Interviewer: A tryptophan sits beside a phenylalanine in a helix at this site on endochitinase At2g43610, from the Culex pipiens complex. The binder is a 75-residue minibinder.

The target sequence is: MASSSDVNRALEACGYSSVGGDLAGIIASGVNRATGSDRNEAAMFTAQLIHESGGFQFREEQGGANQHYTPYHGRGFIQLTHDYNYRDASQDLYGDKRLMSDPGLVSRDARTSMDVSVWFWQKNVRDRGGPSQNNFGLTTKAINGGIESSSSHRSAVERYKHYRAIASAWGINNVAINQY

The starting design is: MDLEERLEKAKTYDAKLRILAEMNREINRAARSGRLSRAEARARYDRLGELAHEHGFVLIASFFESENFAEYLEQ

The predicted pose of the binder on its target:
Amino acid sequence: MASSSDVNRALEACGYSSVGGDLAGIIASGVNRATGSDRNEAAMFTAQLIHESGGFQFREEQGGANQHYTPYHGRGFIQLTHDYNYRDASQDLYGDKRLMSDPGLVSRDARTSMDVSVWFWQKNVRDRGGPSQNNFGLTTKAINGGIESSSSHRSAVERYKHYRAIASAWGINNVAINQY
Amino acid sequence: MDLEERLEKAKTYDAKLRILAEMNREINRAARSGRLSRAEARARYDRLGELAHEHGFVLIASFFESENFAEYLEQ
């Protein structure tokens, strides 16, 4: 199980500033909901969130209100974008349309930002072989394999360096490979 | 066969992902070369997102170069 302290150790291991205790707690709780007691999967998910969010500092697309797809522009740690994704996330997470009627929740509320991250991991990532085959690279492929076309892509290598740093900081012995 | 037909006929997650990625790269190249107007590029990215969603993908902003292309399209 990840703790608030584990979140801040992960940030520091990846070269980012620690976050406040309230935010670290929200993140830790979400990581545990997404990955259960599997500390290796928790390290994979945390590494990917750190990469996607710039160490949990980025929650809204710059200039998003000027995009033609506003108000459903990029929000949250994973940059949820477009009405159909906001609709699916809202329905799956809450059983209602709150993220359609108030899309700003995804960026202004850290808990909602983390809920959406958990939803994304569970819907789009964790069942694509990464955790089950102990292969971090398959999580990168599921997230952005269209741009990062192989595990040797510069950004894919950087994601893996973050994962390895977290695995080391958390004392993980069965370190995942990085292959796709 | 065009990329949408290839996507429709693709049978695996991996094949679909590769085709969606190819679609994204084609739109990027056409937009950067000036072959597409801003409105045409937006329509193509919207179509790509809809197709990805229809095929069970949740594509996020990092998959699309949308922030960089927002700046590019504004110029």

What kind of evidence do we have?

Designer: Every structure and outcome here comes from computer prediction, with nothing measured in an assay.

Interviewer: Mutations are all in the binder, then. What does F57H/V58T/E67Q do?

Designer: Val58, in a loop, packs against target Trp119, Phe120, Lys123 and Asn124. Phe57 grazes target Asn124, and Glu67 has no steady partner. The variant is predicted to destabilize the complex severely, leaving no reliable pose. Threonine resembles valine in shape, but its hydroxyl may suit that aromatic patch poorly.

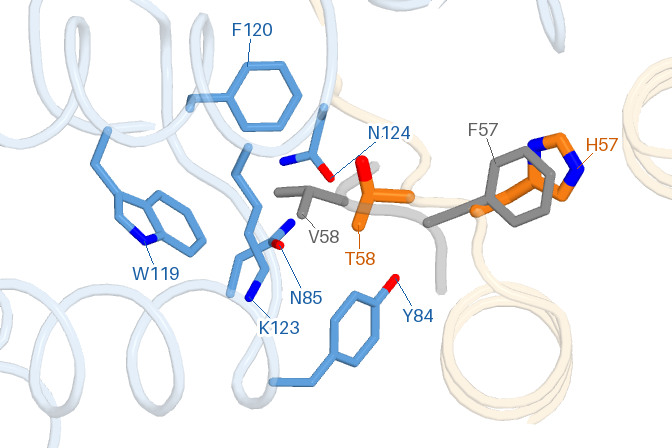
V58T and F57H near target Trp119, Phe120 and Asn124, with old side chains gray, new ones orange and target residues blue. In every panel, a dashed line is a polar contact in that particular model; the text goes by what most predictions agree on, which may be fewer bonds.

Interviewer: And Y13F/E50R/E54D/V58I?

Designer: Tyr13, in helix 2, rests on target Arg128. In helix 3, Glu50 brushes target Tyr84 and Glu54 has no steady contact. Val58 fills the aromatic patch. This set is predicted to be beneficial and becomes the best design so far. In a shifted pose, Phe13 also reaches target Ala142, Arg50 forms a salt bridge with target Asp83, and Ile58 keeps valine's packing. Extra hydrophobic surface and the charge pair may both contribute.

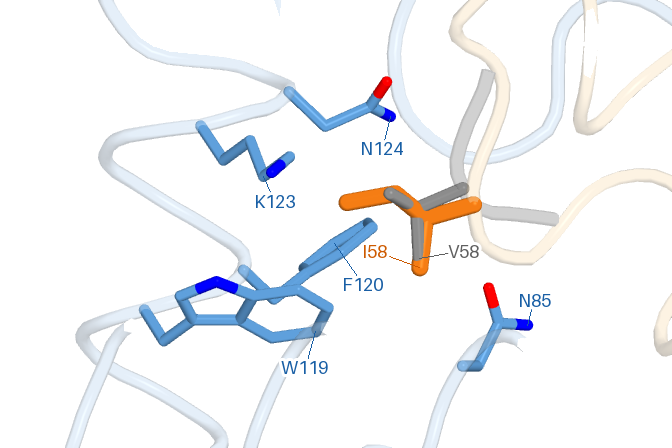
V58I beside target Asn85, Trp119, Phe120, Lys123 and Asn124.

Interviewer: From there, what about F13M/D46Y/I58V/F63H?

Designer: Phe13 and Ile58 sit as just described. Asp46 hydrogen-bonds to target His68, and Phe63 lies against target Glu52, Ile143 and Asn144. The mutations are predicted to be very harmful, and no dependable pose emerges. Valine serves in the starting design, so I suspect the other changes more.

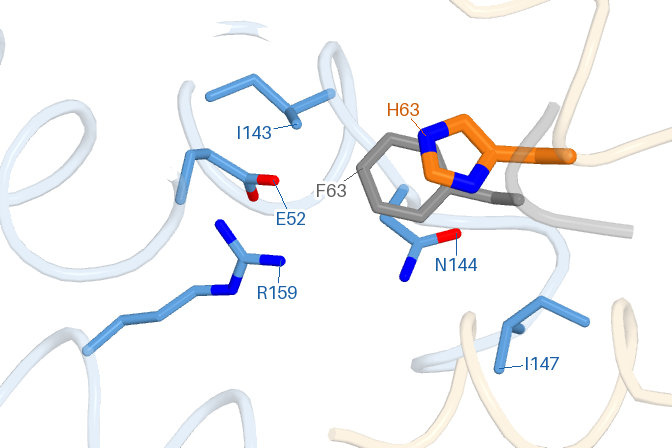
F63H, laid onto the earlier design's pose, near target Glu52, Ile143 and Asn144.

Interviewer: How does F13W/I58M/F64N/E65I fare?

Designer: Besides changing Phe13 and Ile58, it replaces loop residues Phe64, against target Gly146 and Ile147, and Glu65, hydrogen-bonded to target His82. It is predicted to be strongly deleterious. Trp13 and Met58 keep the old packing, but the pose shifts, Asn64 turns to target His82, and Asp46 loses its hydrogen bond. Giving up Phe64's hydrophobic contact may be part of the cost.

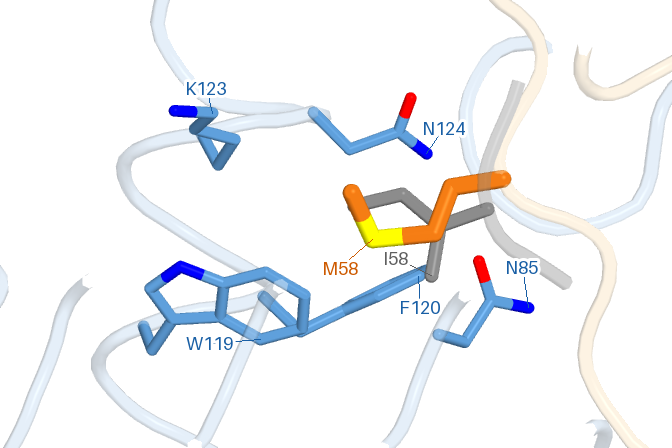
I58M among target Trp119, Phe120, Lys123 and Asn124.

Interviewer: What happens with R50W/H53F/S62Y?

Designer: Arg50 pairs with target Asp83, His53 hydrogen-bonds to target Asp88, and Ser62 touches target Thr81. The aromatic replacements are predicted to destabilize the complex greatly, with no credible pose. Both aspartates probably lose their partners, and tyrosine may crowd the loop.

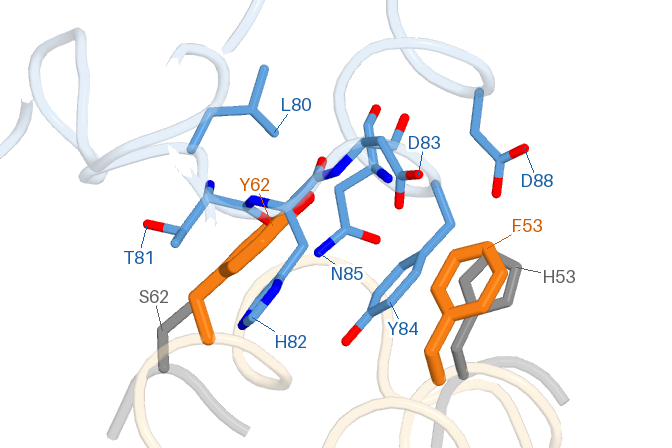
S62Y and H53F, laid onto the earlier design's pose, near target Thr81, Tyr84 and Asp88.

Interviewer: And L17I/L59F/I60T/E74Q?

Designer: Leu17 packs on target Lys141 and Gly145, and Leu59 on target Ile78 and Phe120. Ile60 skims target Gly146, while Glu74 has no steady partner. This variant is predicted to be harmful. Ile17 keeps its contacts, but the pose moves and Thr60 takes over Leu59's partners. A smaller, more polar residue may cover them less well.

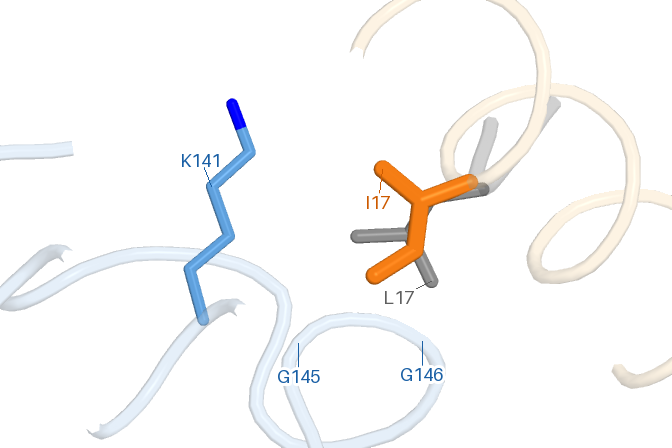
L17I next to target Lys141, Gly145 and Gly146.

Interviewer: What does I58A/I60L/E65Y do?

Designer: Ile58 occupies the aromatic patch, Ile60 skims target Gly146, and Glu65 bonds to target His82. The result is predicted to be highly deleterious. Tyr65 finds target His68 and Tyr69, but Ala58 no longer packs on target Trp119, Phe120 or Asn124. A lone methyl group is probably too short for that patch.

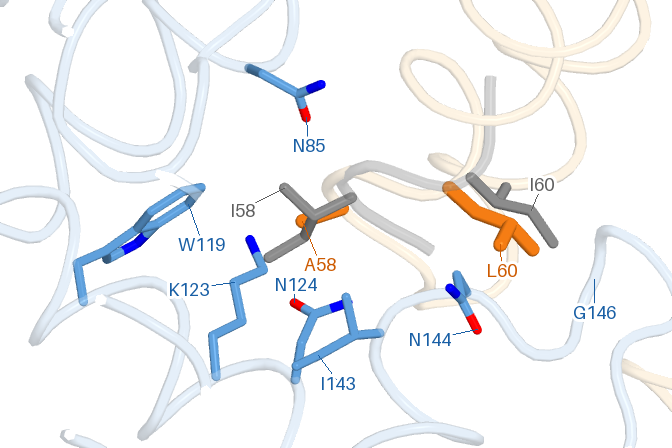
I58A and I60L near target Trp119, Lys123 and Gly146.

Interviewer: How about R42Y/E65H/E67R/F69H?

Designer: Arg42 leans on target His68, Glu65 bonds to target His82, Glu67 touches target Ile147, and Phe69 grazes target Gln67 and its surroundings. These mutations are predicted to destabilize the complex. Tyr42 and Arg67 keep the old partners, His65 moves to target Tyr69, and His69 gains a hydrogen bond to target Gln67. The contacts offer no clear explanation.

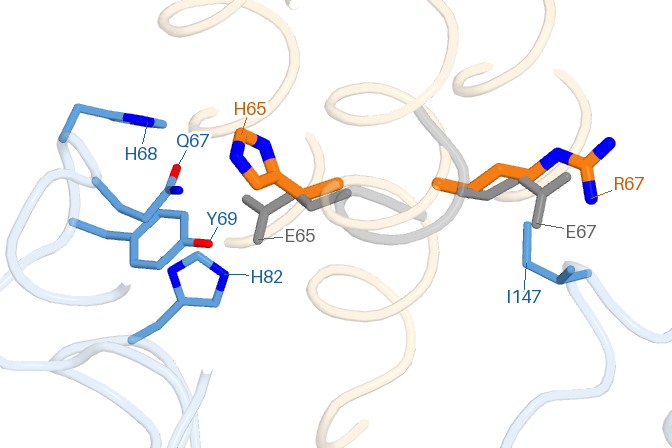
E65H and E67R near target Tyr69, His82 and Ile147.

Interviewer: And G49Y/F57V/A61P?

Designer: All three make only glancing contact: Gly49 in helix 3 with target Tyr84, Phe57 with target Asn124, and Ala61 with target His82 and Tyr84. The combination is predicted to be helpful and is carried forward as the best design so far. The pose shifts, with Tyr49 packing on target Thr81 and His82, and Pro61 on target Gln79. The ring plausibly fills empty space while proline stiffens the loop, though their effects can't be separated.

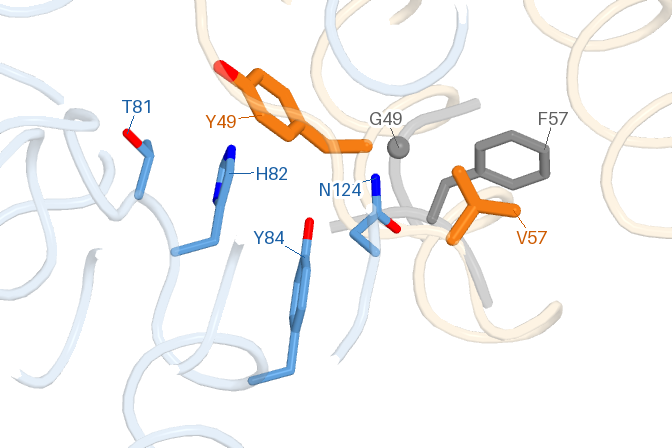
G49Y and F57V near target Thr81, His82 and Asn124.

Interviewer: On that design, what does F13D/L17Q/R25P do?

Designer: Phe13 now packs on target Asn124, Arg128 and Ala142, Leu17 on target Lys141 and Gly145, and Arg25 brushes target Ile147. The variant is predicted to be very harmful and has no trustworthy pose. Polar replacements likely spoil the hydrophobic face of helix 2, and proline may break the helix.

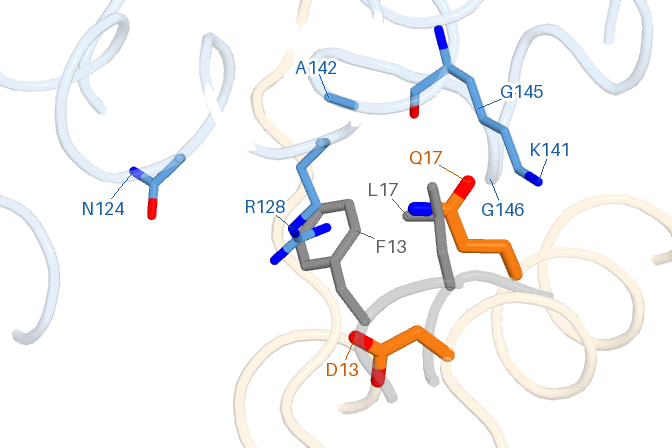
L17Q and F13D near target Arg128, Lys141 and Ala142.

Interviewer: What about F13E/D14N/R42K/L59Q?

Designer: Alongside Phe13, it changes Asp14, salt-bridged to target Lys141, Arg42, against target His68, and Leu59, which grazes target Asn85. It is predicted to destabilize the complex severely, and the pose is uncertain. An acid at 13 might seem a match for target Arg128, but it probably cannot replace the ring's packing.

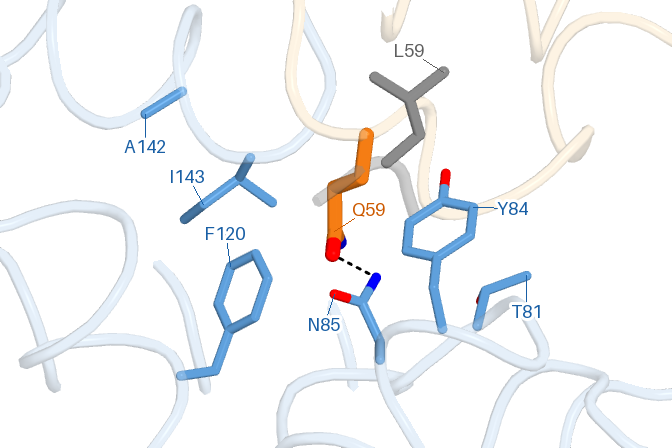
L59Q near target Tyr84, Asn85 and Phe120.

Interviewer: And F13R/D46S/I58H/P61A?

Designer: Phe13 and Ile58 supply hydrophobic packing, Asp46 bonds to target His68, and Pro61 meets target Gln79. This is predicted to be strongly deleterious, again without a reliable pose. Arg13 could be repelled by target Arg128, and histidine may be too polar at 58.

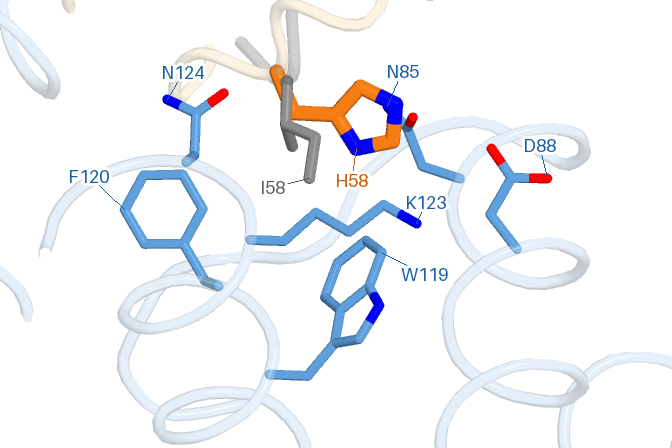
I58H, laid onto the earlier design's pose, beside target Trp119, Phe120 and Lys123.

Interviewer: How does D14N/S62K/F63I fare?

Designer: Asp14 pairs with target Lys141, Ser62 now hydrogen-bonds to target Glu52 and Arg159, and Phe63 covers target Gly145. The set is predicted to be harmful. The pose shifts, and none of the new residues holds a steady contact. Asparagine lacks the charge for a salt bridge, and lysine is probably too long for serine's niche.

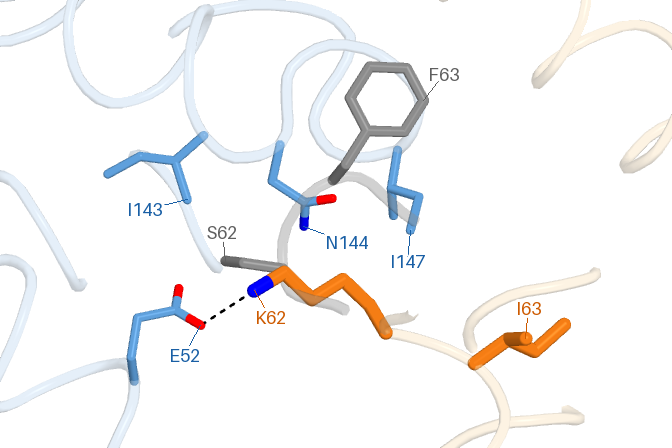
F63I and S62K, with the old binder laid onto the new pose, near target Glu52, Ile143 and Asn144.

Interviewer: What happens with R42L/D46S/L73Y?

Designer: Arg42 and Asp46 both engage target His68, while Leu73 makes a backbone hydrogen bond with target Gln67. These changes are predicted to be deleterious. In a shifted pose, Leu42 still packs on the histidine, but Ser46 hardly reaches it and Tyr73 has no steady partner. The lost hydrogen bonds may account for the decline.

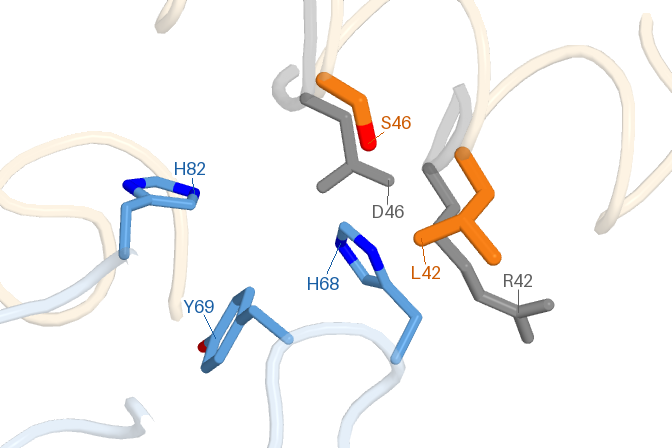
D46S and R42L near target His68, Tyr69 and His82.

Interviewer: And Y49Q/I58H/E65S?

Designer: Tyr49 lies on target Thr81 and His82, Ile58 on the aromatic patch, and Glu65 only skims target Asn144, Ser155 and Arg159. The variant is predicted to destabilize the complex greatly, with no convincing pose. Making both packing residues more polar is the likely problem.

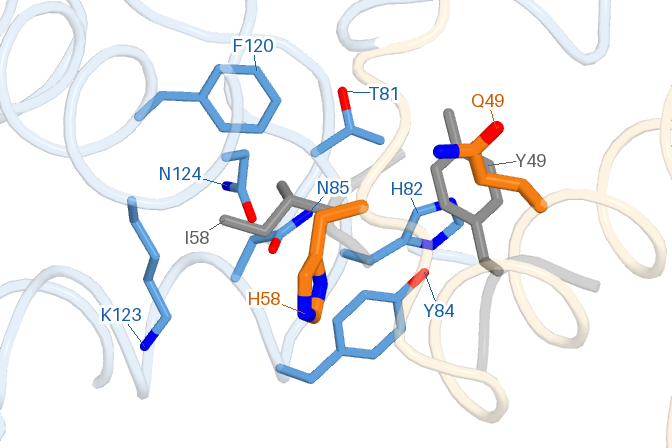
I58H and Y49Q near target Thr81, His82 and Phe120.

Interviewer: What does A21P/I60L/F63M do?

Designer: Ala21 touches target Ile147, Ile60 now packs on target Ile78 and Phe120, and Phe63 covers target Gly145. The mutations are predicted to be harmful. Leu60 keeps its partners and Met63 reaches target Glu52, Ile78, Phe120 and Ile143, yet Phe13 and Tyr49 lose some packing. Pro21, now against target Gly146, may distort helix 2.

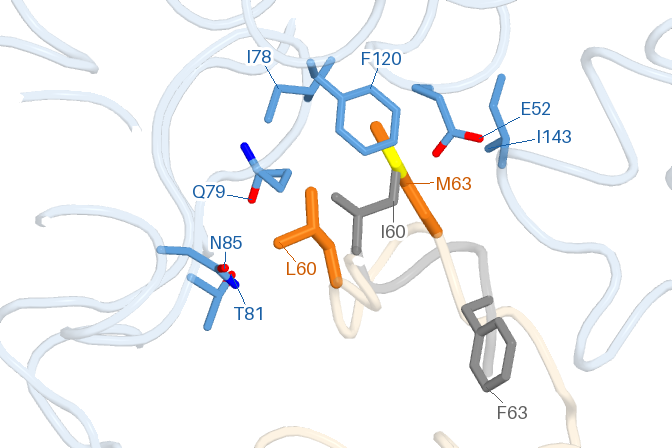
I60L and F63M near target Ile78, Phe120 and Ile143.

Interviewer: And L59I/I60H/Y72F?

Designer: Leu59 grazes target Asn85, Ile60 packs on target Ile78 and Phe120, and Tyr72 brushes target His68. This variant is predicted to be highly deleterious. His60 hydrogen-bonds to target Glu52 and the backbone of target Ile78, but leaves target Phe120, and Ser62 loses its bond to target Arg159. The new bonds apparently fail to repay those losses.

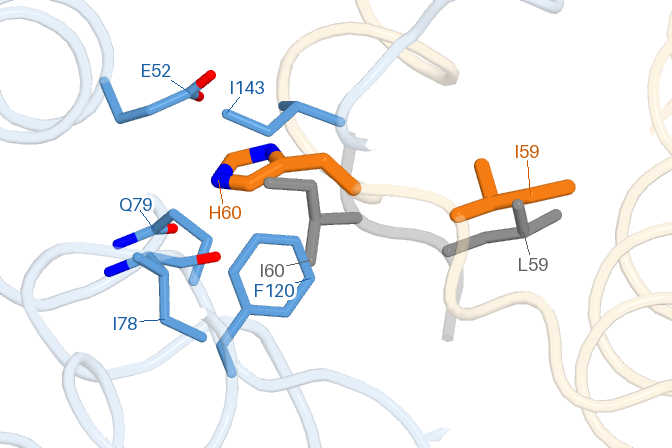
I60H and L59I near target Glu52, Ile78 and Phe120.

Interviewer: Which design comes out best overall?

Designer: The one combining Y13F/E50R/E54D/V58I with G49Y/F57V/A61P. It is predicted to stabilize the complex greatly relative to the start, and its modelled interface is confident.

Its sequence is: MDLEERLEKAKTFDAKLRILAEMNREINRAARSGRLSRAEARARYDRLYRLAHDHGVILIPSFFESENFAEYLEQ

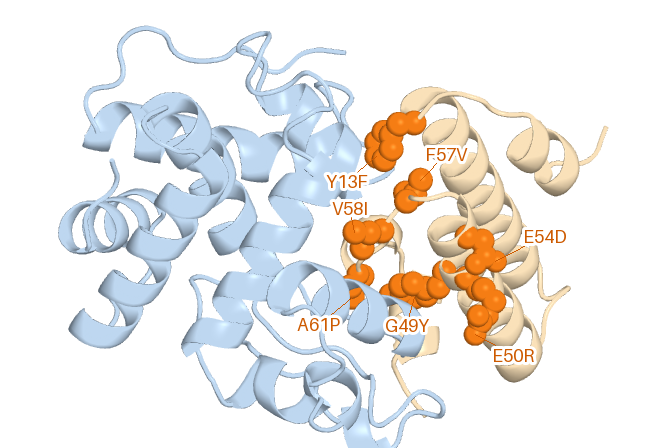
The whole final complex, with the target pale blue, the binder pale orange and side chains that differ from the start as orange spheres.

Interviewer: So what does this target want from a binder?

Designer: The predictions favor a branched hydrophobic residue at binder position 58, against target Trp119 and Phe120, with another at 60 on target Ile78 and Phe120. They favor aromatic rings at 13, by target Arg128 and Ala142, and at 49, on target Thr81 and His82. Leu17, Pro61 and Phe63 extend the packing, and Arg50 rests on target Tyr84.

Around these, the favored polar pairs are Asp14 with target Lys141, Asp46 with target His68, His53 with target Asp88, and a small Ser62 with target Glu52 and Arg159.

The predictions argue against charge at 13, polar or tiny residues at 58, polar residues at 60, long side chains at 62 and proline in helix 2. Every variant changes several residues together, so each single-position preference remains an inference.